# Designing a minibinder for MsrB

The target is peptide methionine sulfoxide reductase MsrB.

Target sequence: MAQNKIEKSEEDWKSVLTPEQYHVLRQKGTERPFSGNLYYNKEKGIYTCAACGQELFSSDTKFESGTGWPSFYDVISSDRVRLHEDNSYFMKRIEVVCSRCGSHLGHVFEDGPEPTGQRYCINSVSLGFTKEEDTGKEKE

Starting binder sequence: LREEIRKIRSLRDMFKVMHAYPGDEAGDLLEEHLVESFSESEVEELLEQVEQGINAAEMAGSGRRIRRALRTHRRMRRAARRALRRLR

All structures and binding effects described here are computed predictions rather than measurements.

## Variant 1

Problem: In binder helix 4, E58 rests against target W69, while A60 touches target F109 and makes a backbone hydrogen bond to R119. What happens with the aromatic replacements E58F and A60W?

Solution: The calculation strongly disfavors the pair, so the starting design stays. No reliable binding arrangement emerges. Tryptophan may be too large for the space around position 60, but neither replacement is tested alone.

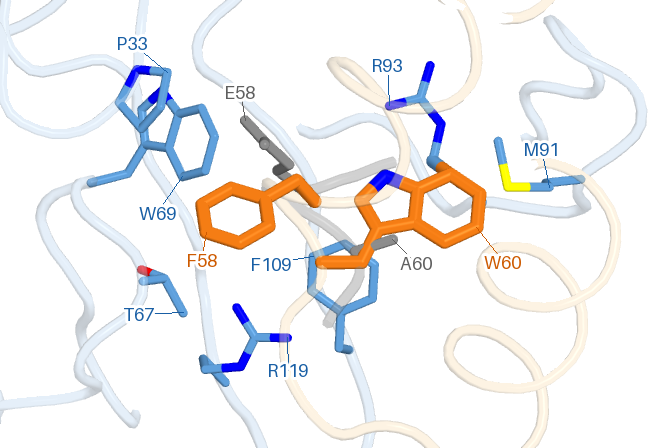
E58F and A60W near target W69, F109 and R119, with old side chains gray, new ones orange and target residues blue. The close-ups each come from a single predicted structure, whose polar contacts are dashed; the text goes by what most predictions agree on, which may be fewer bonds.

## Variant 2

Problem: F15, in binder helix 2, lies against target F90, and E58 meets target W69. How does the design fare with F15Y and E58L?

Solution: It is predicted to bind more tightly and becomes the best design so far. Both positions keep their partners, although binder M59 loses touch with target T30. Leucine plausibly suits the tryptophan ring better than a charged glutamate does, though Y15 may also contribute.

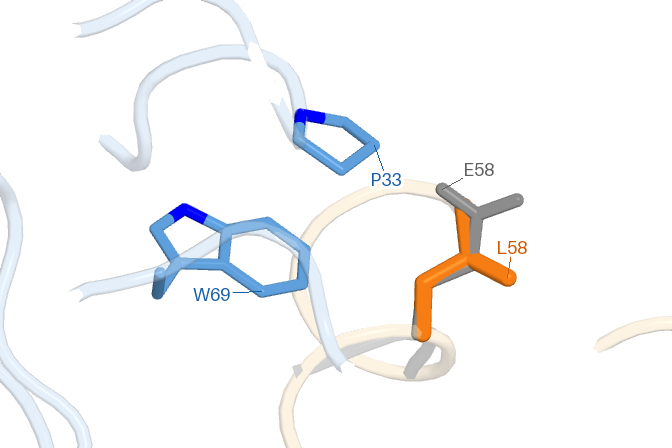
E58L beside target P33 and W69.

## Variant 3

Problem: Binder R12 touches target F90. Q52, in helix 4, contacts target G29 and Y89 and hydrogen-bonds to the T30 backbone. What do R12T and Q52I do?

Solution: Predicted binding is much weaker, and both are dropped. T12 still reaches F90, but I52 keeps only Y89, and binder N55 also loses its bond to the T30 backbone. Isoleucine's side chain cannot hydrogen-bond, so a loosened hold on this target loop is a likely cause.

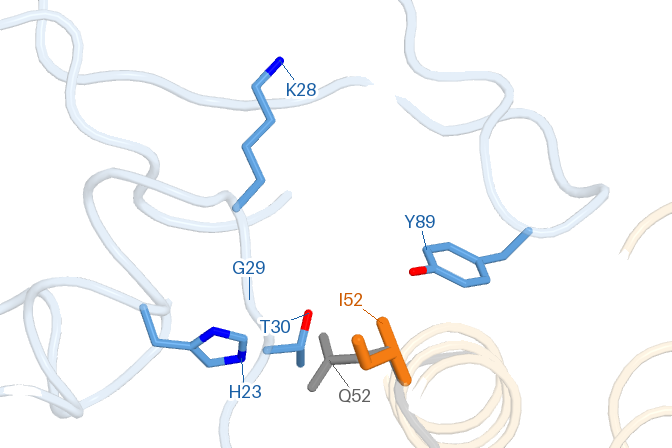
Q52I with target G29, T30 and Y89.

## Variant 4

Problem: Binder Y15 leans on target F90, and A60 sits by target F109 and R119. What follows from combining Y15L with A60W?

Solution: The variant is strongly disfavored and is set aside, with no dependable placement on the target. Both variants containing A60W behave this way, which suggests crowding at position 60 without isolating it.

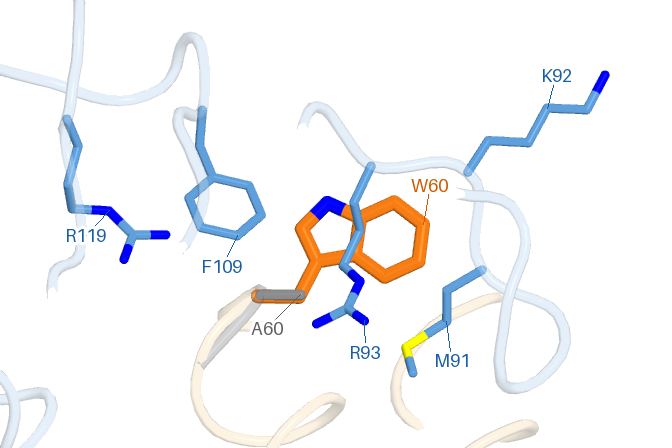
A60W among target M91, R93, F109 and R119.

## Variant 5

Problem: A56, in binder helix 4, only grazes target Y89, M91 and R93, while Y15 contacts target F90. How does A56E perform alongside the reversion Y15F?

Solution: This variant is predicted to bind more weakly and is not kept. F15 retains F90. E56 contacts Y89, hydrogen-bonds to target T30 and forms a salt bridge with R93, and binder Q52 gains a bond to the target K28 backbone. However, binder N55 loses its bond to the T30 backbone. That loss and the cost of partly burying a charge may outweigh the additions.

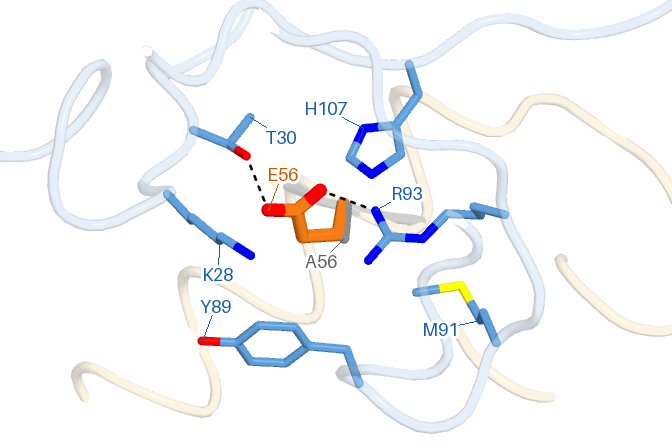
A56E with target K28, T30, Y89 and R93.

## Variant 6

Problem: Binder Y15 meets target F90, and A60 meets target F109 and R119. Which way do Y15E and A60V move the prediction?

Solution: The calculation disfavors them, so neither is retained. V60 keeps alanine's interactions and adds target R93, and binder A56 settles against target Y89. E15 still touches F90, but binder L11 no longer does. A carboxylate beside that nonpolar ring may be the problem, though valine could share the blame.

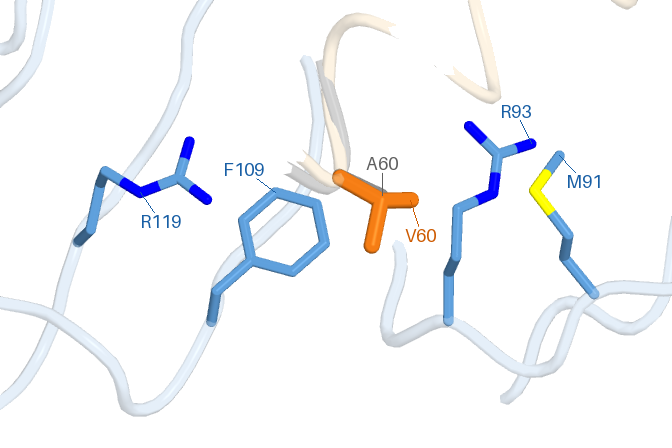
A60V near target R93, F109 and R119.

## Variant 7

Problem: M59, in binder helix 4, nestles among target W69, H107, F109 and C121, its backbone bonded to R119. A56 lightly brushes target Y89, M91 and R93. What is the effect of A56W with M59F?

Solution: Much weaker binding is predicted, and the pair is discarded. The modelled complex is too uncertain to show contacts. Rigid rings may not fit where a small alanine and a flexible methionine do.

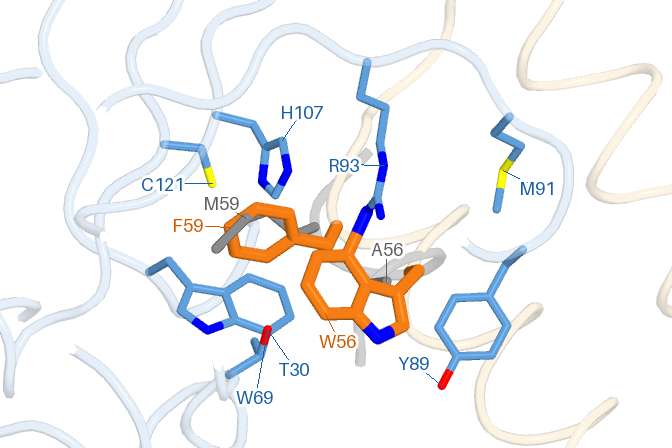
A56W and M59F with target W69, Y89, H107 and C121.

## Variant 8

Problem: In binder helix 4, Q49 hardly reaches target Y89, while N55 touches target T30 and hydrogen-bonds to its backbone. What if both become acidic, through Q49E and N55D?

Solution: The variant is disfavored, leaving the best design so far unchanged. E49 remains peripheral. D55 trades T30 for a salt bridge with target R32, and binder Q52 loses contact with target G29. The backbone hydrogen bond may be worth more here than the charge pair.

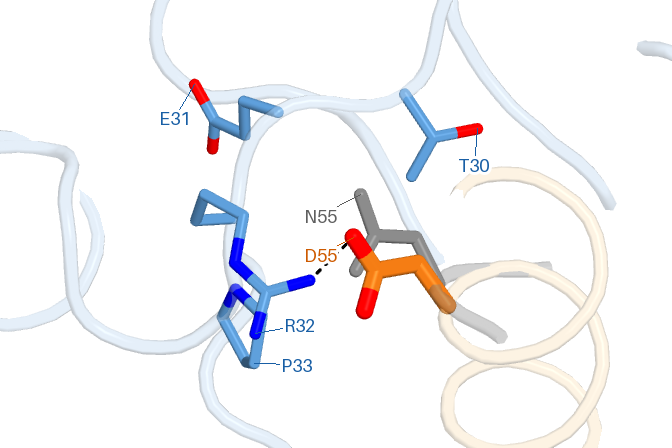
N55D beside target T30 and R32.

## Variant 9

Problem: H73, in binder helix 5, makes only glancing contact with target Y89 and F90. What does H73F do on its own?

Solution: It is favored by the calculation and carried forward. F73 lies against both target rings, binder A56 now engages Y89, and binder M59 regains target T30. The gain belongs to this single replacement, probably because phenylalanine offers the aromatic loop a larger, less polar surface than histidine.

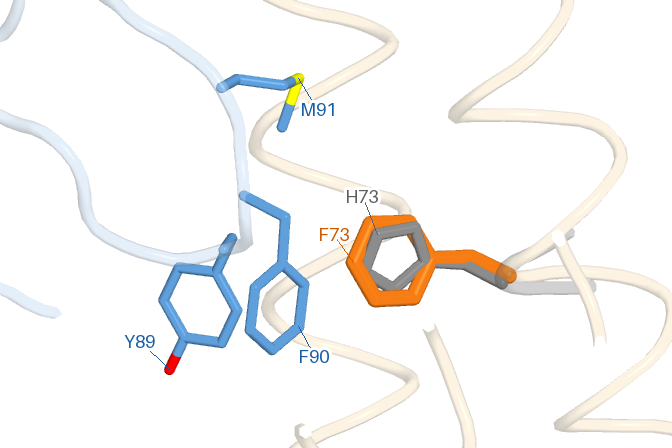
H73F with target Y89, F90 and M91.

## Variant 10

Problem: F38 sits in a binder loop and has no lasting contact with the target. How does F38L compare?

Solution: Predicted binding is essentially unchanged, and F38 stays. Leucine finds no steady partner either, as expected for a position away from the interface.

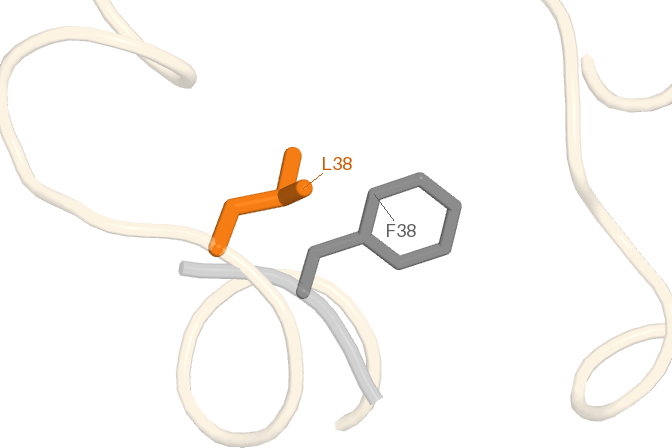
F38L, with no target residue near enough to draw.

## Variant 11

Problem: Binder N55 hydrogen-bonds to the target T30 backbone, and I66, in helix 5, touches target M91. What comes of the conservative replacements N55Q and I66M?

Solution: Together they are predicted to weaken binding, and both are left behind. M66 keeps M91. Q55 touches target T30 and R32 but lacks the hydrogen bond, and binder A60 loses its backbone bond to target R119. As with N55D, the result suggests that asparagine's particular geometry and chemistry matter, although M66 may play a part.

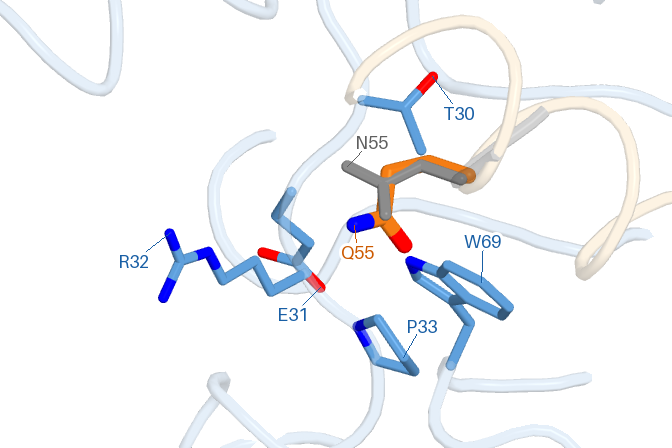
N55Q near target T30, R32 and W69.

## Variant 12

Problem: Binder L58 now rests against target P33 and W69. How does L58Y, which brings a ring of its own, fare?

Solution: The calculation disfavors it, so leucine remains. Y58 touches W69 but loses P33. A compact, branched side chain apparently fits this surface better than a longer, flat one.

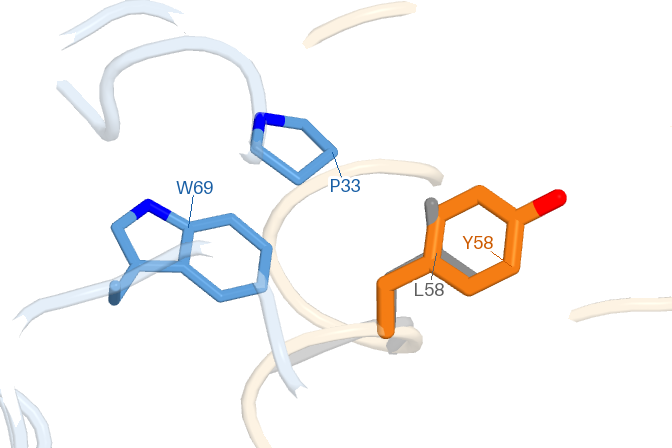
L58Y beside target P33 and W69.

## Variant 13

Problem: Binder Q49 lies at the rim of the interface, just brushing target Y89. What does a positive charge from Q49R do?

Solution: The variant is neither favored nor disfavored, and Q49 is retained. Arginine scarcely reaches Y89 either, so its charge probably has nothing useful to engage.

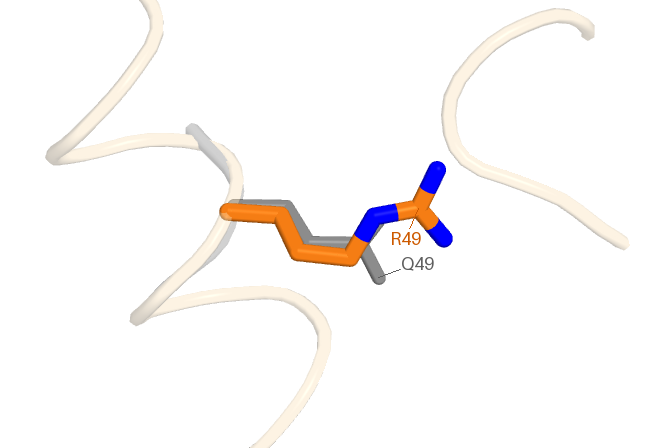
Q49R, with no target residue close enough to show.

## Variant 14

Problem: L11, in binder helix 2, contacts target Y89 and F90, while L58 contacts target P33 and W69. What results from L11Y and L58K?

Solution: The design is predicted to bind far more weakly, so both leucines stay. Y11 keeps only Y89, K58 keeps only W69, and binder F73 loses F90. Nonpolar packing seems to suffer at both patches, and the damage cannot be assigned to either replacement alone.

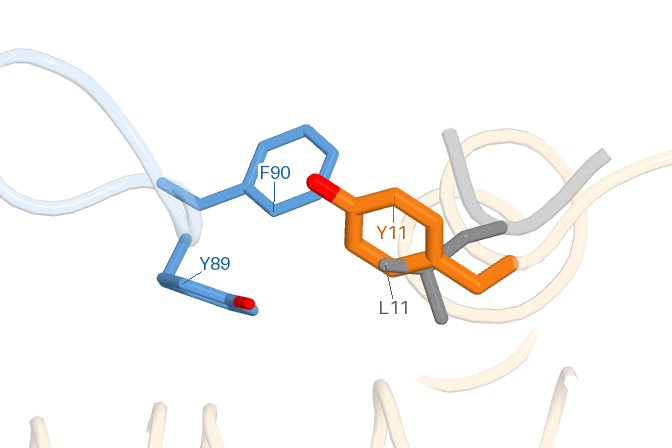
L11Y with target Y89 and F90.

## Variant 15

Problem: Binder A56 touches target Y89, and F73 spans target Y89 and F90. What happens when one grows and the other shrinks, with A56Q and F73V?

Solution: The pair is heavily disfavored and is not adopted. No trustworthy complex is predicted, so contacts cannot explain the result. Valine may be too short to reach both rings, and glutamine may crowd position 56.

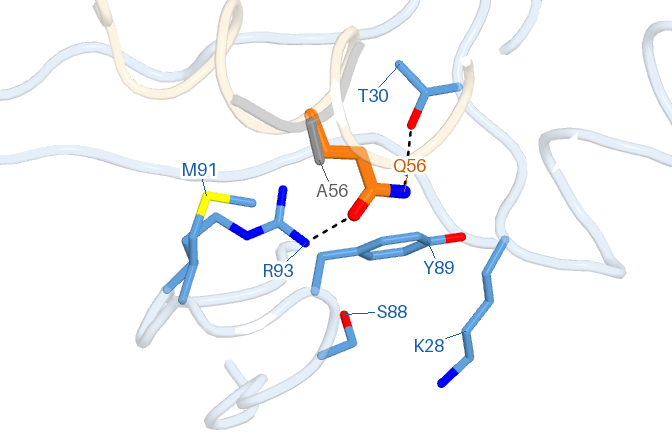
A56Q among target T30, Y89, M91 and R93.

## Variant 16

Problem: S41, in binder helix 4, has no stable target contact, and A69, in helix 5, only skims target M91. How do S41A and A69L affect the design?

Solution: Tighter binding is predicted, and both join the best design so far. L69 reaches target F90 and M91, although binder A57 gives up M91. A41 still has no steady partner. Leucine filling a nonpolar gap is the likelier explanation, but alanine might also help by stabilizing its helix.

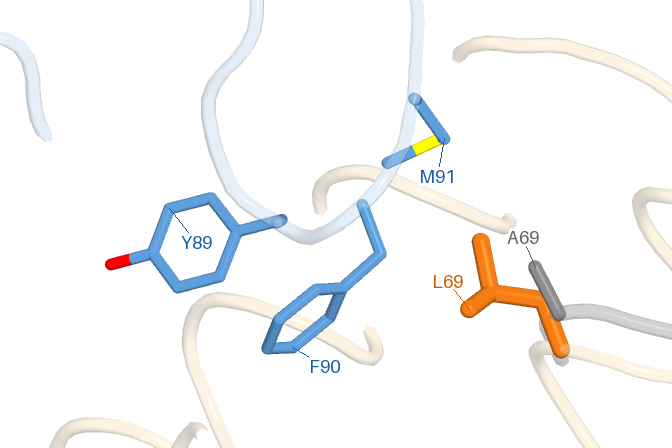
A69L near target Y89, F90 and M91.

## Variant 17

Problem: G53, in binder helix 4, scarcely meets target Y89. M59 contacts target T30, W69, H107, F109 and C121, with a backbone bond to R119. What do G53M and M59V bring?

Solution: The calculation strongly disfavors them, and neither is kept. V59 holds the backbone bond but loses T30 and H107. M53 reaches target Y89 and F90, and binder A57 regains target M91, yet binder L11 and F73 lose Y89, and binder Q52 loses target G29. Valine probably underfills the pocket, while M53 may displace its neighbors.

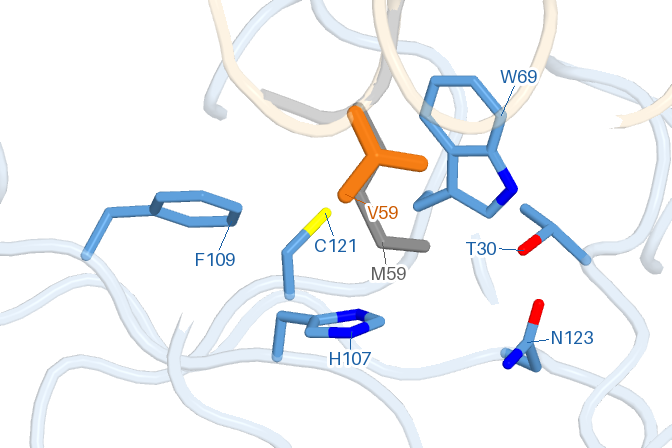
M59V with target T30, W69, H107, F109 and C121.

## What the predictions favor

The best design overall carries F15Y, S41A, E58L, A69L and H73F. It is predicted to bind much more tightly than the starting design, with a confidently modelled interface.

Final binder sequence: LREEIRKIRSLRDMYKVMHAYPGDEAGDLLEEHLVESFSEAEVEELLEQVEQGINAALMAGSGRRIRRLLRTFRRMRRAARRALRRLR

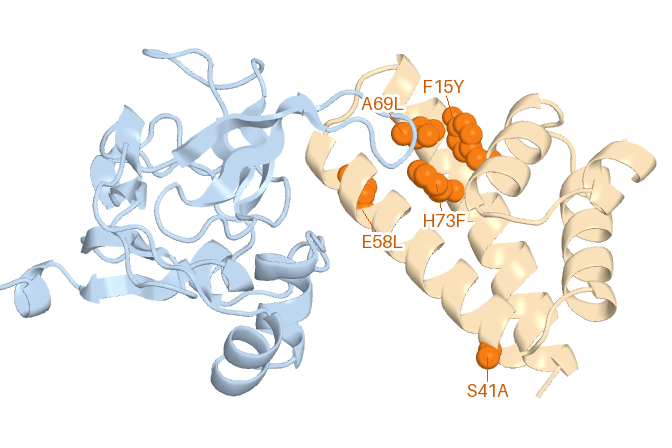
The whole final complex, with the target pale blue, the binder pale orange and side chains that differ from the start as orange spheres.

The predictions favor a largely nonpolar cover over the target loop bearing Y89, F90 and M91. Binder L11, R12, Y15, A56, I66, L69 and F73 supply it. The clearest evidence is for phenylalanine at 73, with support for leucine at 69 from a paired replacement.

Along binder helix 4, they favor leucine at 58 against target P33 and W69, a long, flexible methionine at 59 in the pocket lined by target W69, H107, F109 and C121, and small residues at 53, 56 and 60. Binder Q52 and N55 provide neutral amides that hydrogen-bond to the target T30 backbone. Most of these preferences are inferred from paired replacements, while the changes tried at binder 38 and 49 make little difference.

The calculations argue against extra bulk at binder 53, 56 or 60, shorter side chains at 59 or 73, tyrosine at 58, and charges at 15 or 58. They also argue against giving up a hydrogen bond to the target T30 backbone, even in exchange for a salt bridge.